Q: How does a binder cover a largely nonpolar helical surface while accommodating the charged residues around it? That is the problem posed by this site on an HNH endonuclease signature motif containing protein from Pseudonocardia xinjiangensis.

Target: MEALDEDGPEPDDRPPALVNELHLVRHRGKAGGALKGRFDDAAMFDAIATVIDAHARPDGLRRAIAARDRGCAGCGRPPSWCEVHHVTARQDGGDTALHNCVMLCRACHRLQHHSEWEVRIRDGLPELIPPAWIDPQRRPRRRPLLHLAA

Starting 70-residue minibinder: GRKEEGEKSFRRSVERARRILEEAKRRGVSMSRSEKLRVIQNALLTGLSSEAFDLEAAIKEAIELWKAAQ

This is the structural model for those sequences.
């Protein structure tokens, strides 16, 4: 007597998925609450922790710009060599905010100030616009190109 | 105004991140774990200047995007 039925699904040999979860805990009888999370995926934790730190800390804007730009938007120099640059100057009504600020080292800041290079933010990312004598179509250049050029 | 412009920019960044991750999966194009996470992280960072930014909801959405991108 022999039973060769294969009526179950084949074993799944994929490793179990890592747990990443977040929930809000409101304080009873008080204003406020806590955010509690568990992130078994270390890379996911690091990515989320960077966002939380940028939101919560007094230097959060600089941290957010550094995380987005990963250094000078023009040449890729480390964030420690960079200052925050307003795309629209404060005196012209420009916000001190992620959508109006980029990270530039001293050299690229001077270049932008003293040439026809322009910097702008499009779709949340910095772009550099070359002068017409470099590119007559003035095509925007983004971070991967700038890293290669450096 | 500025509040509405920031919210539109954040929503566009999240939607672009979703499209990038879905298109890579659909075409079978390999993206590294760090590339996928960078796409998600950058979208979340654009929301920091939005007055309508809901950090809890955004992080929960990022968790779901990450799960779907595995």
């Amino acid at each position: 007597m022999e039973a060769l039925d294969e009526d179950g699904p084949e074993p799944d040999d994929r490793p179990p998925a890592l747990v990443n979860e977040l929930h809000l805990v409101r304080h009873r009888g008080k204003a406020g609450g806590a955010l509690k999370g568990r992130f078994d995926d270390a890379a996911m934790f690091d990515a989320i922790a960077t966002v939380i730190d940028a939101h919560a800390r007094p230097d959060g804007l600089r941290r957010a710009i550094a995380a987005r730009d990963r250094g000078c938007a023009g040449c890729g120099r480390p964030p420690s060599w960079c200052e925050v640059h307003h795309v629209t100057a404060r005196q012209d009504g420009g916000d001190t905010a992620l959508h109006n600020c980029v990270m530039l080292c001293r050299a690229c800041h001077r270049l932008q100030h003293h040439s026809e290079w322009e910097v702008r933010i499009r779709d949340g990312l910095p772009e550099l616009i070359p002068p017409a004598w470099i590119d007559p179509q003035r095509r925007p250049r983004r971070r991967p190109l700038l890293h290669l050029a450096a | 105004g500025r509040k509405e412009e920031g919210e539109k920019s954040f929503r566009r960044s999240v939607e672009r991140a979703r499209r990038i991750l879905e298109e890579a999966k659909r075409r079978g194009v390999s993206m590294s774990r760090s590339e996928k996470l960078r796409v998600i992280q950058n979208a979340l960072l654009t929301g920091l200047s939005s007055e309508a930014f809901d950090l809890e909801a955004a992080i929960k959405e990022a968790i779901e995007l990450w799960k779907a991108a595995q």

A: Binder helix 2 lays L37, Q41, L44, L45 and L48 against the target's helices. Helix 3 adds I59, I63 and W66, and binder R33 forms a salt bridge with target D41. All structures and binding outcomes here are computed, not measured.

Q: For binding to the target, is L45→I/K60→R an upgrade or a downgrade?

A: A predicted downgrade. Binder L45 rests on target V51, A64 and A67, while K60 only grazes the target. Isoleucine's earlier branching may fit less well, but this design has no reliable pose, and neither edit is isolated.

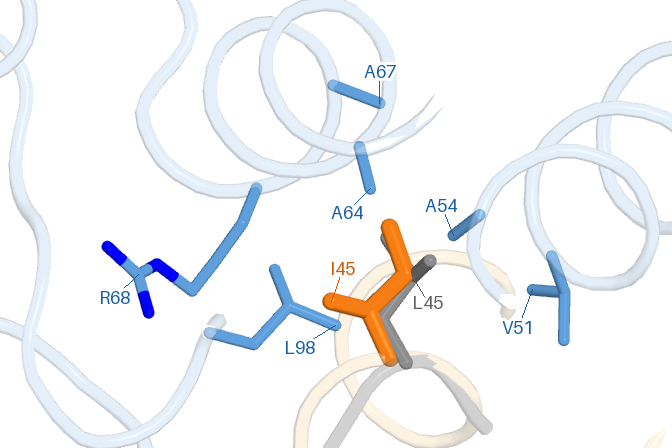
L45→I near target V51, A64 and A67, with the old side chain gray, the new one orange and target residues blue. These views use one predicted model apiece and draw its polar contacts as dashes; the description keeps to bonds found in a majority of the models.

Q: What is the binding consequence of I59→E/A62→Y?

A: Greatly reduced predicted binding. Binder I59 sits among target L22, I48 and I52, where a carboxylate would probably be costly to bury. Tyrosine might also crowd target M44 and I48, which alanine just brushes. The new placement is too uncertain to tell.

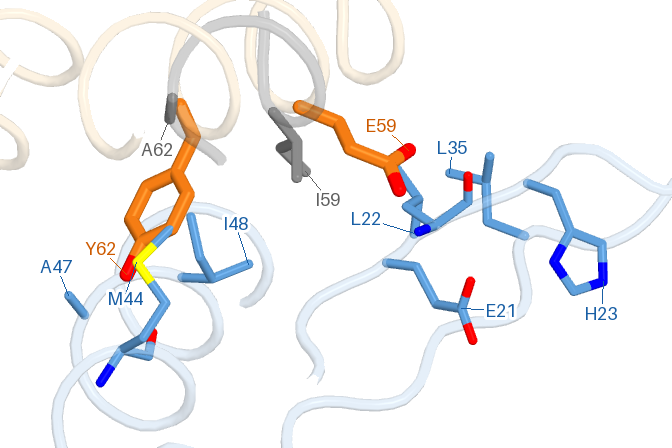
I59→E/A62→Y overlaid on the earlier pose, near target L22, M44 and I48.

Q: Does L37→K/L48→F/E56→D damage binding?

A: It does; predicted binding suffers. Binder L37 covers target A43 and M44, L48 meets target A54, H55 and A64, and E56 hydrogen-bonds to target L24's backbone. Added charge, extra bulk or shorter reach could each matter, but no dependable pose emerges.

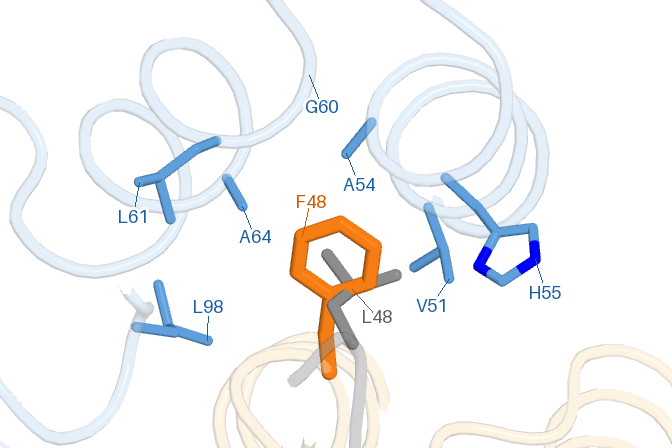
L48→F overlaid on the earlier pose, near target A54, H55 and A64.

Q: I'm considering ordering L48→F/E56→R. Does it bind better or worse than the running best?

A: Far worse, by prediction. Phenylalanine again replaces leucine, and the charge beside target L24 reverses. The ring may be too bulky, though without a trustworthy pose or a lone edit, that remains a guess.

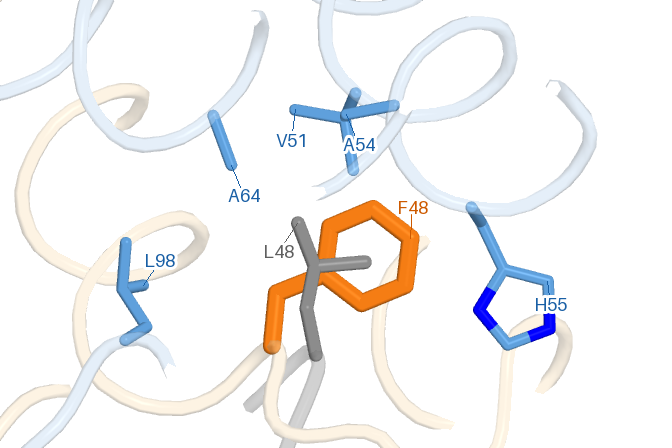
L48→F superimposed on the earlier pose, beside target V51, A54 and H55.

Q: Is L37→I/L48→I/S49→F predicted to strengthen or weaken binding?

A: To strengthen it, so this becomes the running best. Binder I37 still covers target A43 and M44. I48 keeps target A54 and H55, adding a backbone hydrogen bond to the latter. In the binder's loop, serine hardly reaches the target, whereas F49 lies against target G60, L61 and A64. That nonpolar coverage plausibly helps, although the edits share the credit. Binder L55 also shifts from target H55 to I52, and W66 loses its hydrogen bond to target D41 and its contact with M44.

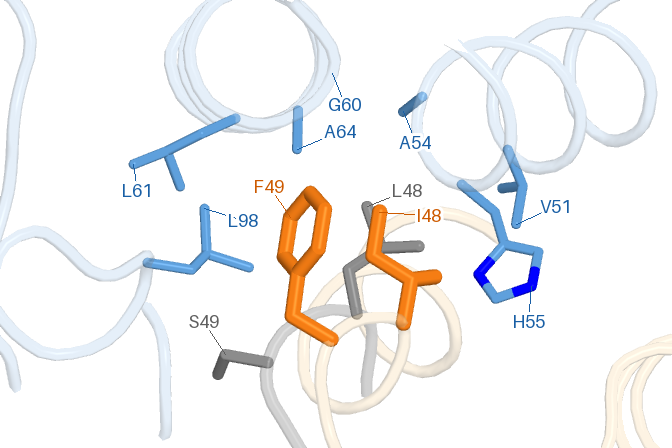
L48→I/S49→F with target A54, H55, G60, L61 and A64.

Q: On that new background, is I40→Y an upgrade or a downgrade?

A: A large predicted downgrade. Binder I40 only skims target M44, and the tyrosine design cannot be placed reliably. So light a contact doesn't explain the loss; perhaps the ring lacks room.

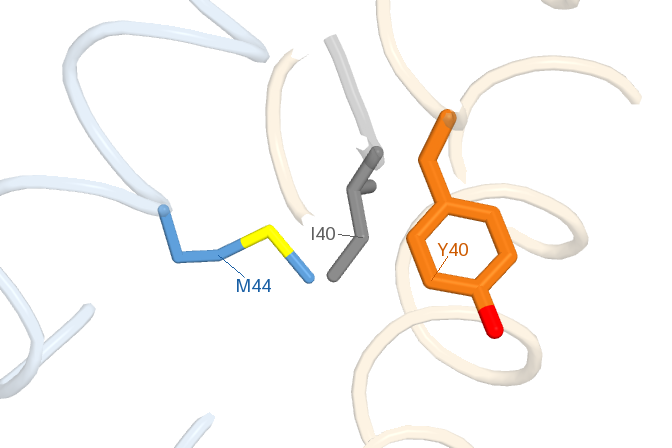
I40→Y beside target M44.

Q: Summarise what I63→L does to binding.

A: It enhances predicted binding and is carried forward. Leucine keeps target N20 and F39 while giving up E21, and binder W66 regains target M44. Size and greasiness are unchanged, so shape or leucine's greater preference for helices may be responsible.

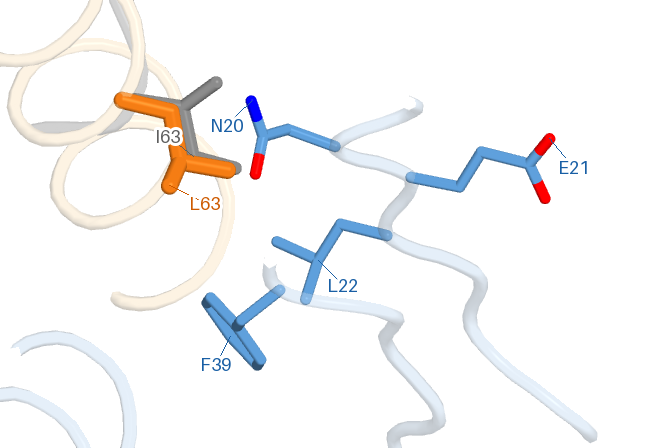
I63→L with target N20, E21 and F39.

Q: Assess whether Q41→F damages binding.

A: It does; predicted binding suffers badly. Binder Q41 lies against target A47 and hydrogen-bonds to its backbone. Phenylalanine is bulkier and its side chain cannot make that bond, a likely explanation, though its pose is unresolved.

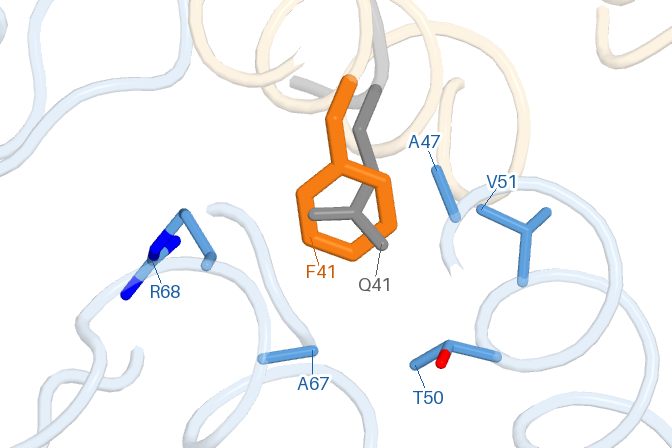
Q41→F with target A47, T50 and A67.

Q: Should I expect R38→W/L55→V/I59→F to bind better or worse than the running best?

A: Expect far worse. W38 removes a positive charge near target R70 and hydrogen-bonds to target R68's backbone. However, V55 loses target I52 and scarcely reaches L35, while F59 trades target I52 for L35 and V51. Disturbed packing along binder helix 3 may outweigh any gain.

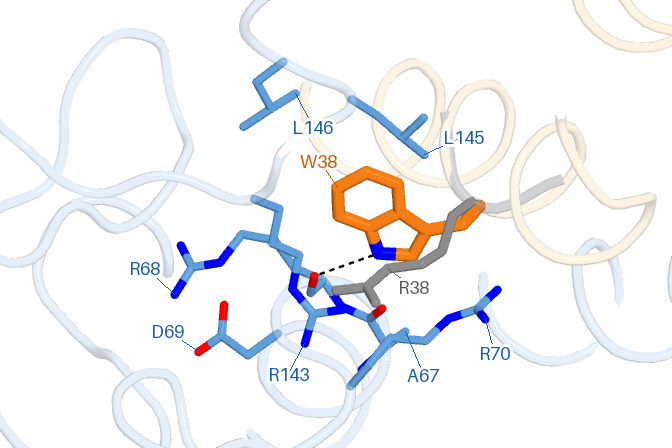
R38→W with target R68, R70, R143 and L145.

Q: Is R33→K/R38→Q predicted to strengthen or weaken binding?

A: To strengthen it, and both edits join the running best. K33 preserves the salt bridge with target D41. Q38 stays against target R70 without arginine's like charge, and hydrogen-bonds to target R68's backbone. Relief of repulsion is a plausible reason, though neither edit appears alone.

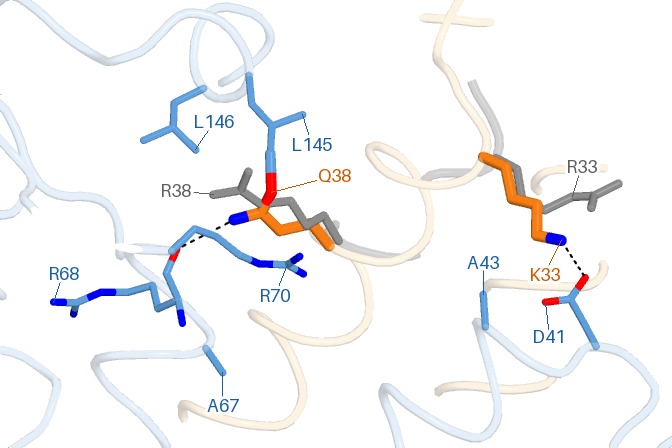
R33→K/R38→Q with target D41, R68 and R70.

Q: Is K8→R/Q41→R an upgrade or a downgrade?

A: A steep predicted downgrade. Binder position 8 makes no lasting contact either way. In the running best, Q41 hydrogen-bonds to both target R70 and the A47 backbone. R41 bonds to target A67's backbone instead and brings positive charge near R70, probably a poor exchange. Several binder helix 3 contacts also disappear.

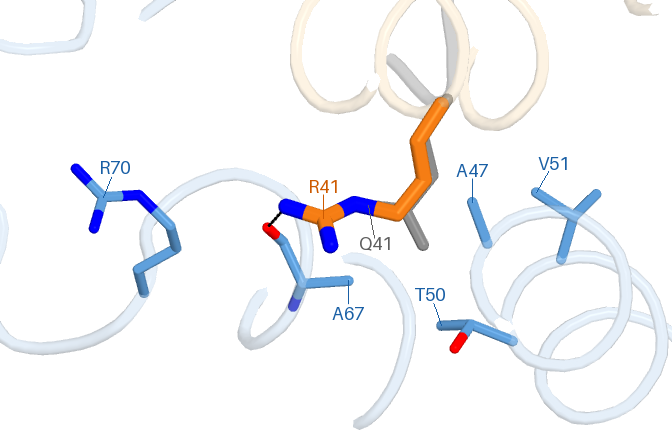
Q41→R with target A47, A67 and R70.

Q: What is the binding consequence of E22→K/Q41→R?

A: Sharply reduced predicted binding. Binder position 22 has no steady target partner before or after. R41 again sits close to target R70, and binder L45 loses target A67 and R68, suggesting that arginine also unsettles neighbouring packing.

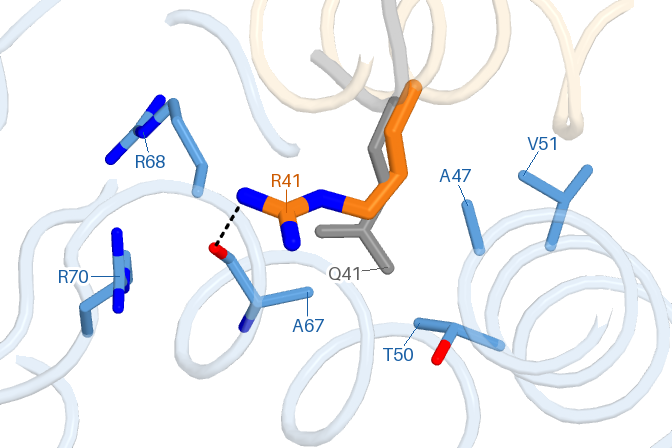
Q41→R with target A67, R68 and R70.

Q: Does K8→R/S13→A/Q41→R damage binding?

A: It does; modelled binding drops, though less steeply. Neither helix 1 position engages the target consistently, and R41 again forfeits glutamine's hydrogen bonds. The close approach of like charges is absent here, which may soften the loss, but the contacts reveal no role for S13→A.

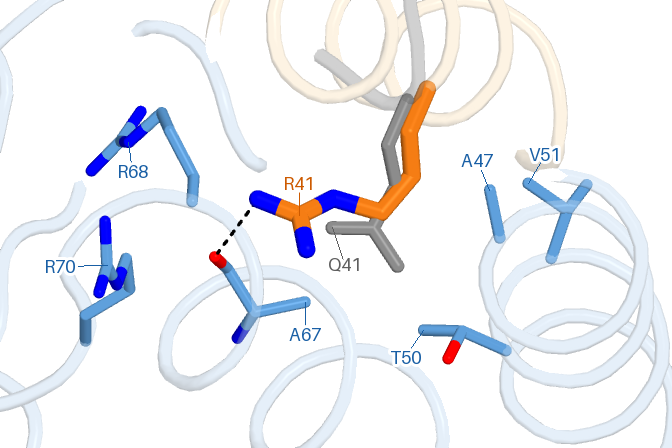
Q41→R with target A47, T50 and A67.

Q: If I order F49→Q/I59→M, should it bind better or worse than the running best?

A: Worse, by prediction. Q49 leaves target G60, L61 and A64 for backbone hydrogen bonds with target T96 and L98. M59 retains target L22, I48 and I52 but loses F39. Either loss of nonpolar contact could account for the drop.

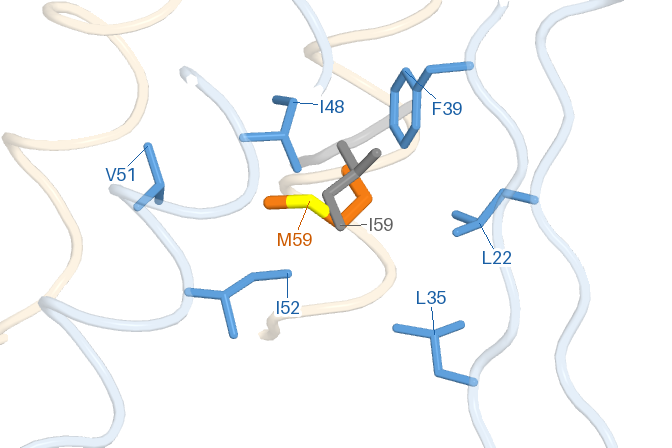
I59→M with target L22, F39, I48 and I52.

Q: Is L63→T predicted to strengthen or weaken binding?

A: To weaken it. Leucine rests on target N20 and F39, whereas threonine merely brushes N20, probably being too short and polar for the spot. Binder E56 and K60 also lose packing against the target's strands.

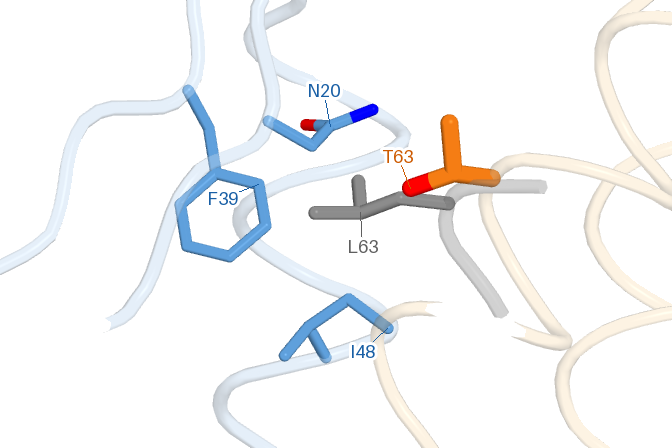
L63→T with target N20, F39 and I48.

Q: Is Q41→R alone an upgrade or a downgrade?

A: A large predicted downgrade, so this edit is sufficient to do harm. Arginine swaps the hydrogen bonds with target A47 and R70 for one to A67's backbone, and sits near R70's like charge. Binder Q38 and L45 lose packing too. Lost bonds, bulk and repulsion may all contribute.

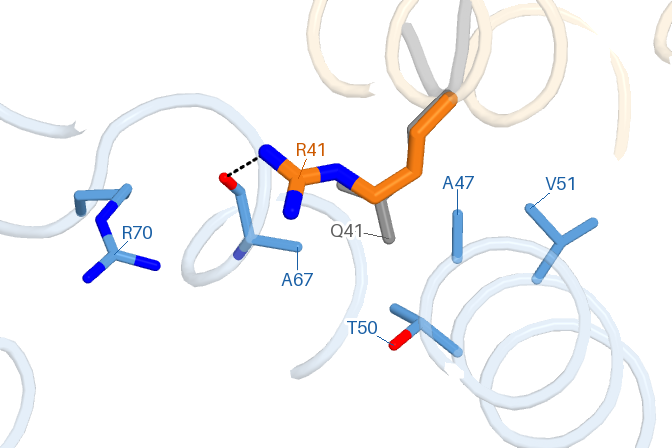
Q41→R with target A47, T50, A67 and R70.

Q: Which design is best overall?

A: The one carrying R33→K/L37→I/R38→Q/L48→I/S49→F/I63→L. Its interface is modelled with confidence, and it is predicted to bind far better than the start.

Final design: GRKEEGEKSFRRSVERARRILEEAKRRGVSMSKSEKIQVIQNALLTGIFSEAFDLEAAIKEALELWKAAQ

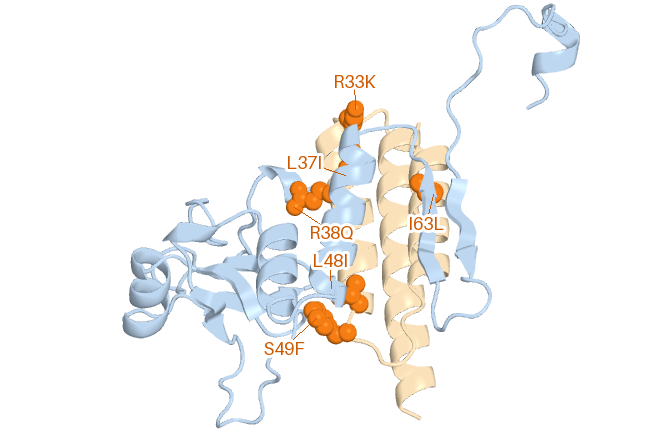
The whole final complex, with the target pale blue, the binder pale orange and side chains that differ from the start as orange spheres.

Q: What does this target want from a binder?

A: The predictions favor closely fitted nonpolar side chains. Binder I37, L44, L45 and I48 line the target's helices, with aromatic F49 over target G60, L61 and A64. On binder helix 3, L55, I59 and L63 cover the patch around target L22, L35, F39 and I52, while W66 meets target M44.

At polar positions, they favor a positive residue at binder 33 facing target D41, and neutral glutamines at binder 38 and 41 that hydrogen-bond to the target backbone near R70.

They disfavor arginine or phenylalanine at binder 41, tyrosine at 40 and threonine at 63. Less certainly, because those edits come in combinations, they also argue against charge at 59, a shorter side chain at 55, a polar one at 49, and aromatic rings at 48 or 59.